Substitutions in a nanobody against a phage associated protein

The starting design is a nanobody (VHH) of 118 residues, set against a largely helical surface of a phage associated protein with all three of its CDR loops in contact. Nothing here is measured in a laboratory: the structures and the effect of every change come from computer prediction.

The target, possibly one domain of the protein: MKIDYINFFEQVVPDWMRESNVKMQEVGFNTEAYWQWANQSIVAICEKYGNDSLINGQFHLIWEWLEDKANGG

The starting nanobody: QVQLQESGGGLVQAGGSLRLSCAASGTAIFLLPVGWYRQAPGKERELVAGITTHGRTEYADSVKSRFTISRDNAKNTVYLQMNSLKPEDTAVYYCAALLSASVGYYYWGQGTQVTVSS

Predicted complex (target, then binder):
């Protein structure tokens, strides 16, 4: 199946970011509950796209950015 | 739910080789640093080898040049190739994935026994 990369960047990524903000409000940023949710939600998206390298790479960048903020960077 | 499943342990003669596998499910292992740890009877668990998300590796001095850690993101699996095994390598080997360094939270496997006979 051909991946709709435009929809990924226009809808899937922003929707995830909104869900992440909601989750941070529910359980707090840099908590076990937040990181478990983030990992599991990203896995679901990545698997839906067949572990495409661009999809996985984008979420890897987002994950590293969040880890950096958690460590004061 | 997250599971790390080790395999590949067993009994081997000194000088032999084993390849351990750590297959992950319910988590994206490409997002997490992974390490192999070992614990011999009566000893504390020690880091043997680690691999970052970008592929940088580190090794305990006692295993440097003999062991190689690698990652296959397509298979969601991390490996430990152990060559030139010695009786002092006898231990239970665990893989661990670091969910958050700032919280100090790890996912752990159940362990696989490695026994090296002289």
């Amino acid at each position: 199946m051909k991946i709709d990369y435009i929809n990924f960047f226009e809808q899937v990524v922003p929707d995830w970011m909104r869900e992440s903000n909601v989750k941070m409000q529910e359980v707090g940023f840099n908590t076990e509950a937040y990181w478990q949710w983030a990992n599991q939600s990203i896995v679901a998206i990545c698997e839906k796209y067949g572990n495409d390298s661009l999809i996985n790479g984008q979420f890897h960048l987002i994950w590293e950015w969040l880890e950096d903020k958690a460590n004061g960077g | 739910q997250v599971q790390l499943q080790e395999s590949g342990g067993g009994l081997v003669q000194a000088g032999g080789s084993l390849r351990l596998s750590c297959a992950a499910s319910g988590t994206a292992i490409f997002l997490l640093p992974v390490g192999w740890y070992r614990q011999a009877p009566g000893k504390e668990r020690e880091l043997v080898a680690g691999i970052t998300t970008h592929g940088r590796t580190e090794y305990a001095d006692s295993v440097k040049s003999r062991f190689t850690i690698s990652r296959d993101n397509a298979k969601n699996t991390v490996y430990l190739q152990m060559n030139s095994l010695k009786p002092e390598d006898t231990a239970v080997y665990y893989c661990a994935a670091l969910l958050s360094a700032s919280v100090g939270y790890y996912y752990w496997g159940q362990g696989t026994q490695v026994t090296v006979s002289s």

Numbering is sequential along each chain, with no antibody scheme applied. In CDR1, T27 and the backbone of A28 hydrogen bond to target N39, while F30, L31 and L32 lie against a patch formed by target I42, C46, N56, H60 and W63. In CDR2, T53 and H54 hydrogen bond to target E64. In CDR3, L99 rests on target W35, Q36, N39 and W63, S102 hydrogen bonds to target N30, and Y105 leans on target E32. Every substitution is in the nanobody, and each variant is compared with the parent sequence, meaning the best design so far.

With L32Y, computed binding goes down. The CDR1 leucine rests against target W63, and the variant has no reliable pose to compare with it. In this parent, a larger, rigid ring may be hard to fit beside the tryptophan.

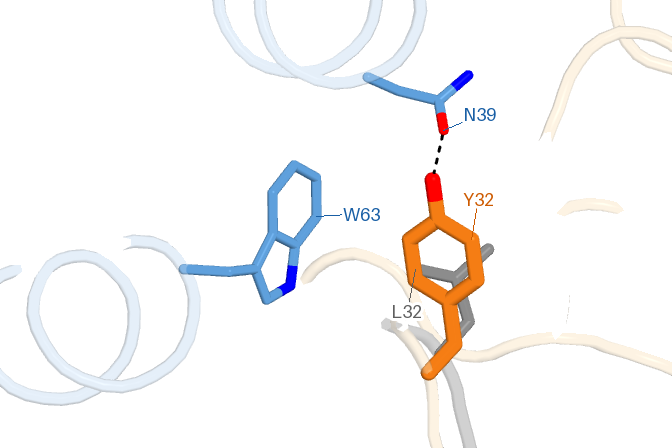
L32Y near target N39 and W63, with the old side chain in gray, the new one in orange and target residues in blue. The close-ups each come from a single predicted structure, whose polar contacts are dashed; a bond that most other predictions lack is treated as absent in the text.

Y105H improves predicted binding. The CDR3 tyrosine only leans on target E32, whereas histidine keeps that contact and adds a hydrogen bond. An imidazole NH suits a carboxylate, which plausibly outweighs the contact that nanobody L99 loses with target N39. H105 enters the parent sequence.

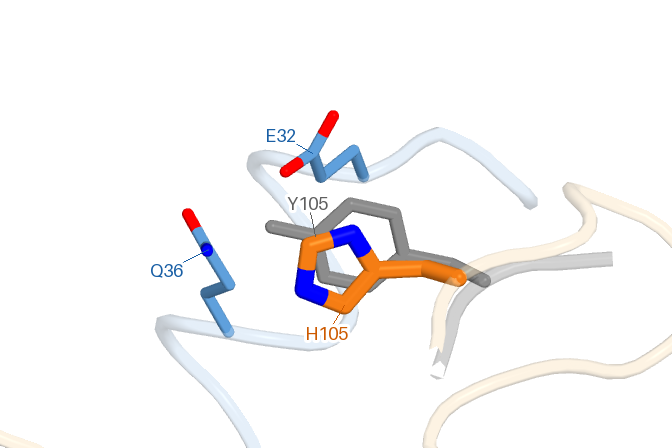
Y105H with target E32 and Q36.

When F30V and L31I are made together, predicted binding is reduced. In the parent, F30 covers target C46, N56 and H60, and L31 meets target I42, H60 and W63. The variant cannot be placed with confidence. Both new side chains branch close to the backbone and may fill the patch less well, but their effects cannot be separated.

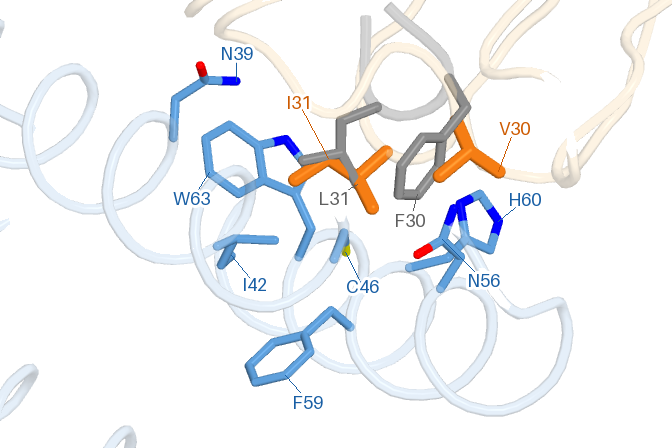
F30V and L31I among target residues including I42, C46, N56, H60 and W63.

Computed binding goes down for T27H combined with V103G. T27 in CDR1 hydrogen bonds to target N39, and V103 in CDR3 touches target N30 and T31. Histidine changes the reach of the first, and glycine removes the side chain of the second. Either could matter, and the variant's pose is too uncertain to decide.

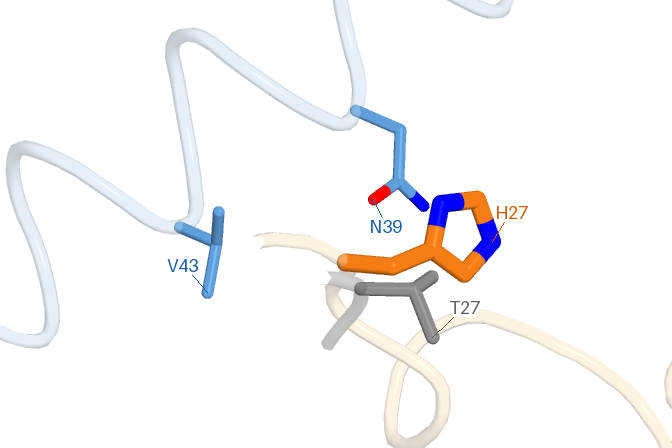
T27H with target N39 and V43.

S102A reduces predicted binding. The serine in CDR3 hydrogen bonds to target N30, which the methyl group of alanine cannot do. That bond may help steady the loop in this parent, although no dependable pose is available to confirm it.

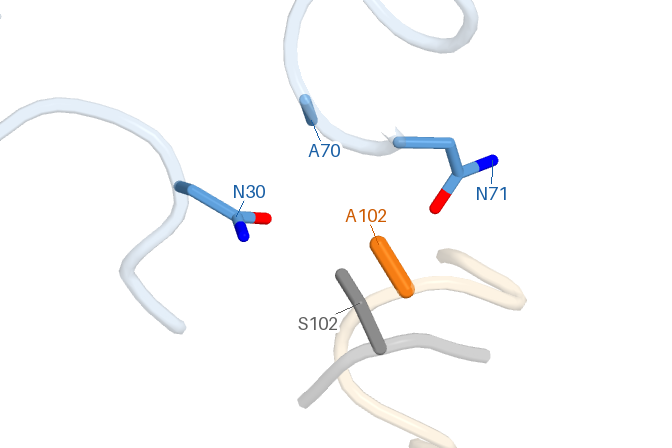
S102A with target N30, A70 and N71.

L32Y is tried again, now alongside H105, and computed binding goes down sharply. Leucine still lies against target W63 in the parent, and the tyrosine variant again finds no clear placement. The change in CDR3 apparently does nothing to accommodate the ring.

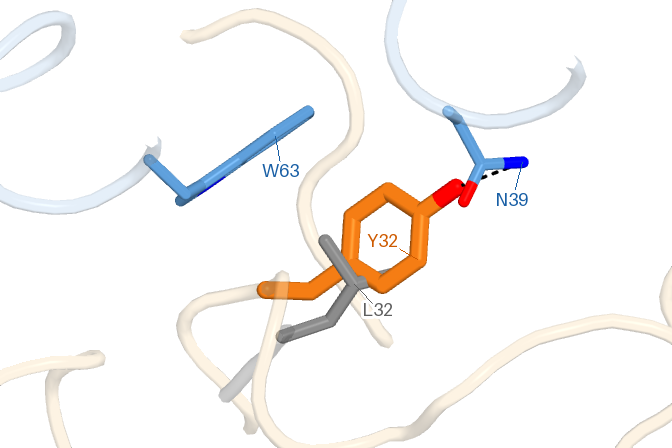
L32Y with target N39 and W63.

Predicted binding is reduced by G104P. Neither glycine nor proline makes a steady target contact here, so the effect probably passes through the shape of CDR3. Nanobody S102 swaps its hydrogen bond from target N30 to N71, and the backbone of A101 gains one to target E67. Meanwhile nanobody H54 loses its bond to target E64, and L99 leaves target W63. The losses seem to outweigh the gains.

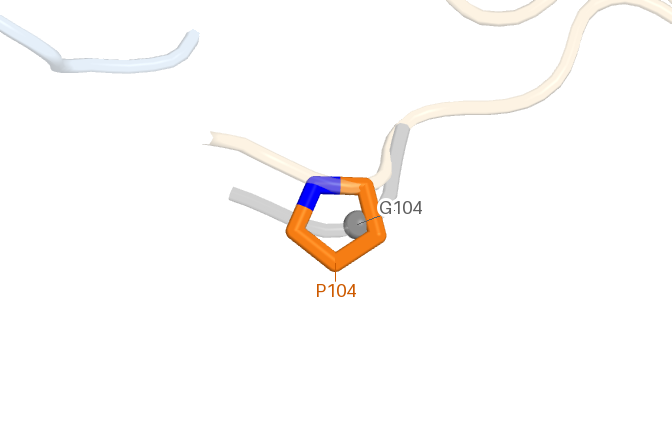
G104P, with no target residue close enough to be drawn.

With H54D, computed binding goes down. The CDR2 histidine both touches target E64 and hydrogen bonds to it. Aspartate would put a negative charge next to that glutamate, so repulsion is a reasonable inference, though the variant's position is unresolved.

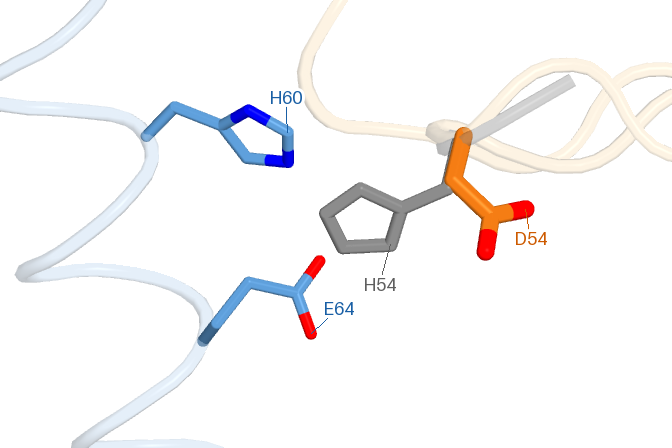
H54D with target H60 and E64.

F30S greatly reduces predicted binding. The phenyl ring spans target C46, N56 and H60, and a small, polar serine could cover little of that surface. No trustworthy pose emerges. Because this substitution is made alone, it points directly to the importance of the side chain at position 30.

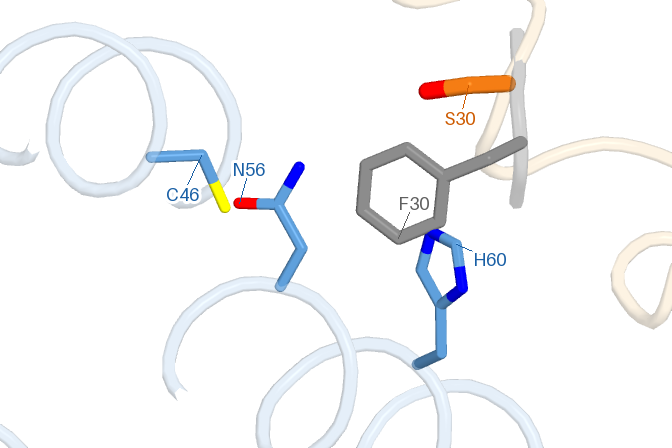
F30S with target C46, N56 and H60.

L99F sends computed binding far down. The CDR3 leucine sits against target W35, Q36 and W63, and the variant fails to settle into a convincing pose. Phenylalanine is also hydrophobic, so the likely difficulty is shape: a broad, flat ring may not fit where leucine meets the two tryptophans.

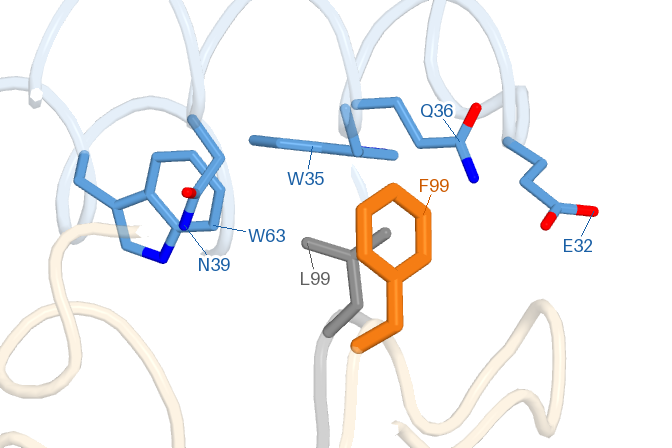
L99F among target E32, W35, Q36, N39 and W63.

For Y107H, predicted binding is reduced. This CDR3 tyrosine only grazes target Q36, and the variant's placement is uncertain. So slight a contact does not explain the result.

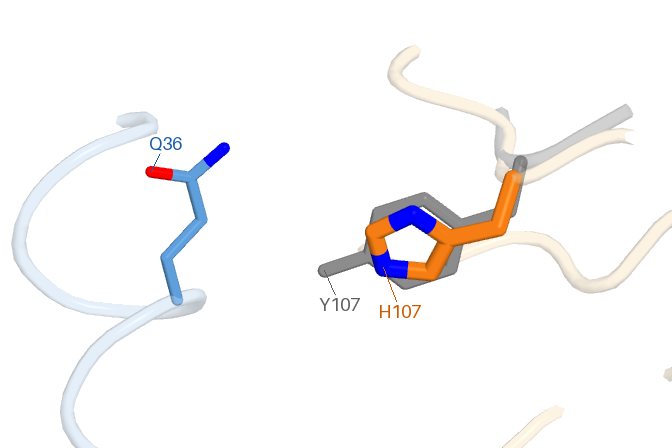
Y107H with target Q36.

A28L and P33A are made together, and computed binding goes up. A28 touches target V43 and bonds to target N39 through its backbone. Leucine gives up that bond but reaches both V43 and C46, nonpolar side chains that suit it. Position 33 has no steady target contact before or after, though removing proline may relax CDR1.

The neighbors rearrange as well. Nanobody F30 leaves target C46, L31 trades target H60 for N39, and L32 comes off target W63. Nanobody T53 gains contact with that tryptophan and a backbone hydrogen bond to target H60. Neither substitution can be credited alone, and both join the parent sequence.

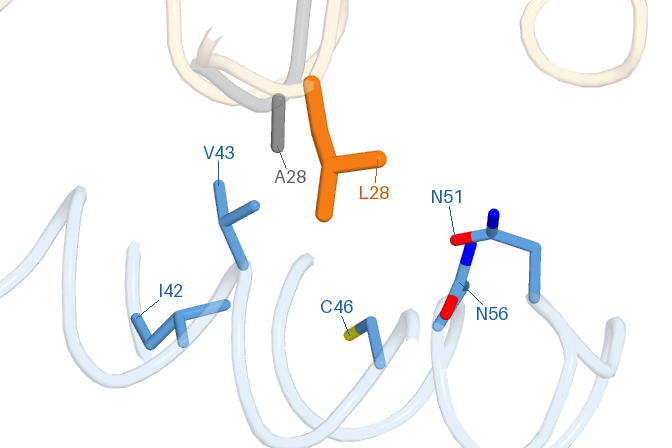
A28L among target I42, V43, C46, N51 and N56.

With F30L, predicted binding is greatly reduced. Phenylalanine now lies on target N56 and H60, whereas leucine keeps only H60, adding a backbone hydrogen bond to it. Nanobody L31 also loses target N39, and T53 loses its packing against target W63 and E67. Hydrophobicity alone appears insufficient without the breadth of the phenyl ring.

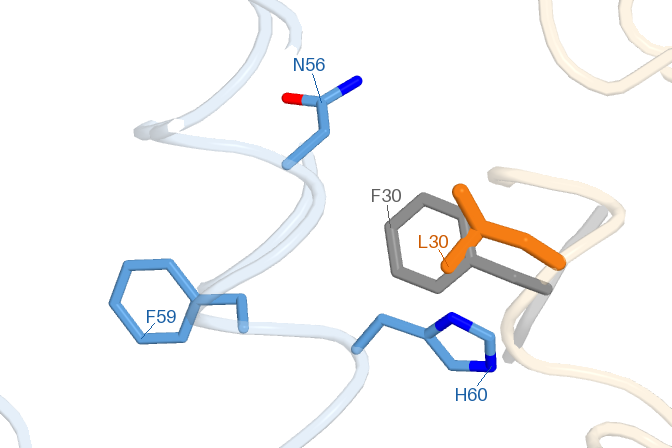
F30L with target N56, F59 and H60.

Computed binding goes down steeply with L31Y. Leucine nestles against target N39, I42 and W63, with a backbone hydrogen bond to W63. Tyrosine keeps the I42 and W63 interactions, hydrogen bonds to N39 and reaches H60, while nanobody L32 regains target W63. However, nanobody T53 loses that tryptophan and Y107 loses a hydrogen bond to target Q36. The ring may displace the other loops, but the contacts do not fully explain so large a drop.

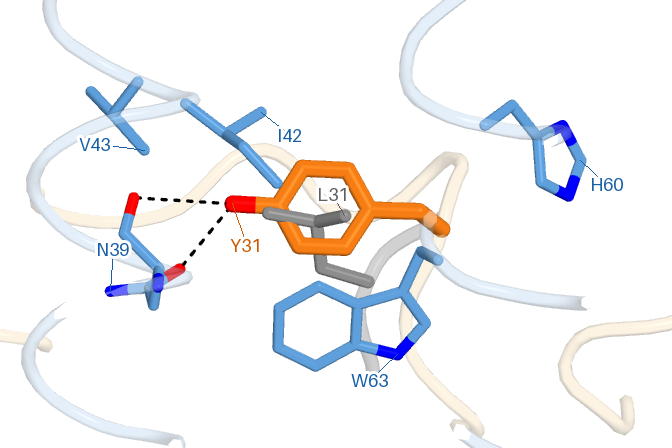
L31Y among target N39, I42, V43, H60 and W63.

Pairing L31F with V103Y also greatly reduces predicted binding. Aromatic rings replace the leucine at target N39, I42 and W63 and the valine at target N30, T31 and E32, and no firm pose results. Crowding at position 31 would agree with L31Y, but V103Y may contribute.

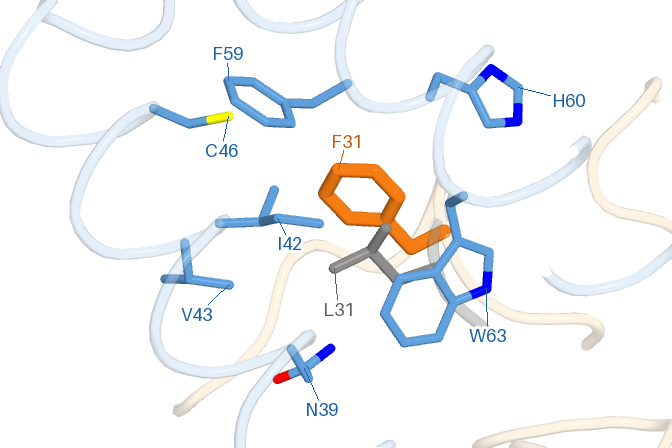
L31F among target residues including N39, I42, H60 and W63.

For L28M with L31I, computed binding goes down by a wide margin. The parent's leucines together cover target N39, I42, V43, C46 and W63, and the variant cannot be reliably positioned. Both replacements remain nonpolar, which suggests that shape matters here. L31I has now appeared in two weaker variants, though never alone.

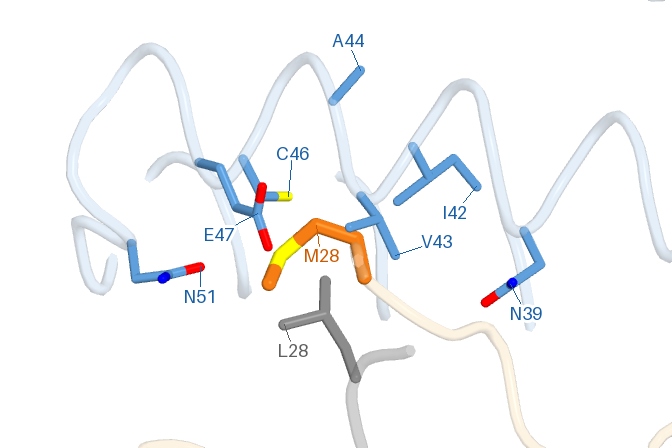
L28M, laid onto the earlier design's pose, near target residues including I42, V43 and C46.

G104P is tried on the parent that carries L28 and A33, and predicted binding is improved. Position 104 still makes no steady target contact. As before, nanobody S102 gains a hydrogen bond to target N71 and L99 loses target W63, but this time S102 keeps its bond to target N30 and H54 loses nothing. Proline restricts the backbone, which may help only when the rest of the interface suits the resulting loop shape. P104 is carried forward.

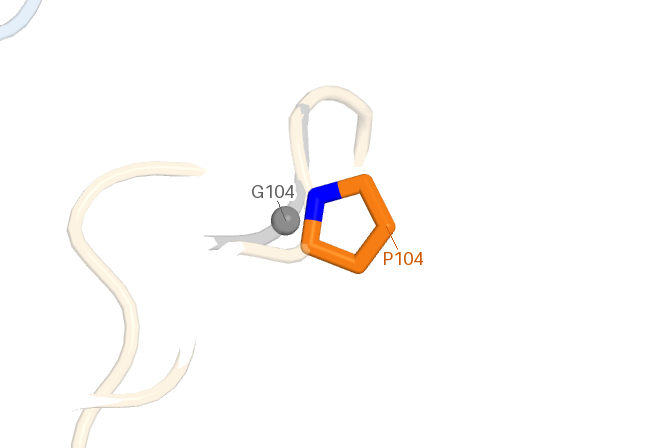
G104P, shown without target residues because none lies close enough.

F30H reduces predicted binding. Like leucine at this position, histidine touches target H60 and forms a backbone hydrogen bond to it, but loses target N56. Elsewhere in the nanobody, the G26 backbone bonds to target N39, and L31 and T53 gain interactions with target H60. Against that, L28 leaves target V43 and L31 leaves target N39 and I42. A smaller, more polar ring seems to trade away useful nonpolar packing.

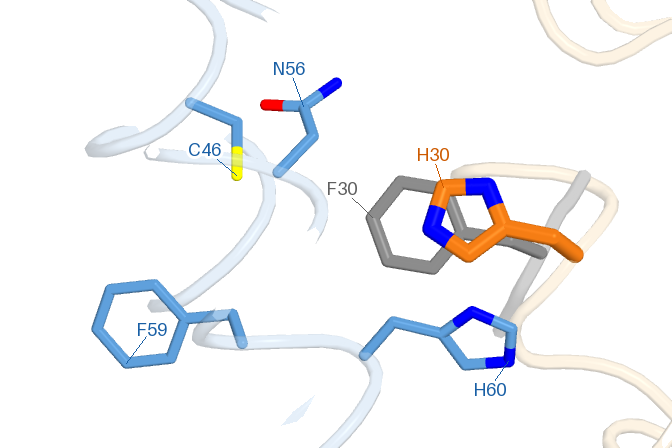
F30H with target C46, N56, F59 and H60.

When L32Y and S102A are combined, computed binding goes up. L32 in this parent only brushes target N39, and tyrosine forms a hydrogen bond to it. Alanine gives up the serine's bonds to target N30 and N71, keeping just a faint touch on N30, and nanobody H105 loses its packing against target E32.

Each substitution reduces predicted binding when made alone in earlier parents, where L32 rests on target W63. The rearranged CDR1 may now leave room for tyrosine, but neither is tested alone in this setting, so the gain belongs to the pair. Both are kept.

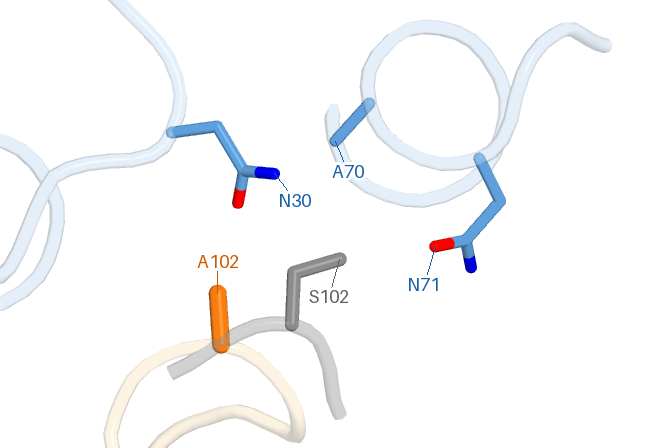
S102A beside target N30, A70 and N71.

This variant is the best design overall. It carries A28L, L32Y, P33A, S102A, G104P and Y105H, its interface is modelled with confidence, and its predicted binding is greatly improved over the start.

The final sequence: QVQLQESGGGLVQAGGSLRLSCAASGTLIFLYAVGWYRQAPGKERELVAGITTHGRTEYADSVKSRFTISRDNAKNTVYLQMNSLKPEDTAVYYCAALLSAAVPHYYWGQGTQVTVSS

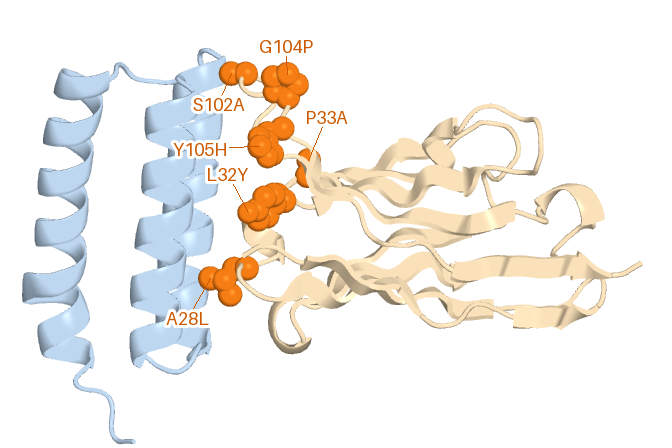
The final complex, with the target in pale blue, the nanobody in pale orange and the side chains that differ from the start as orange spheres.

For this target, the predictions favor a core of closely fitted nonpolar side chains. Nanobody L28 covers target V43 and C46, F30 lies on N56 and H60, and L31 meets N39, I42 and W63, with a backbone hydrogen bond to W63. From CDR3, L99 contacts target W35, Q36, N39 and W63, supported by S100 on W35 and V103 on E32. The predictions argue against smaller or more polar residues at position 30, and against aromatic rings at 31 and 99.

Around that core they favor hydrogen bond donors. Nanobody Y32 bonds to target N39, T53 bonds to E67 and through its backbone to H60, and H54 rests on E64 while bonding to D68. Histidine is also preferred to tyrosine at 105, in the parent where it reaches target E32. A negative charge at 54, facing the acidic patch, is best avoided. Finally, Y32, A102 and P104 are favored only in the context of the other substitutions, so a change that lowers computed binding in one parent can be worth trying again once the loops have shifted.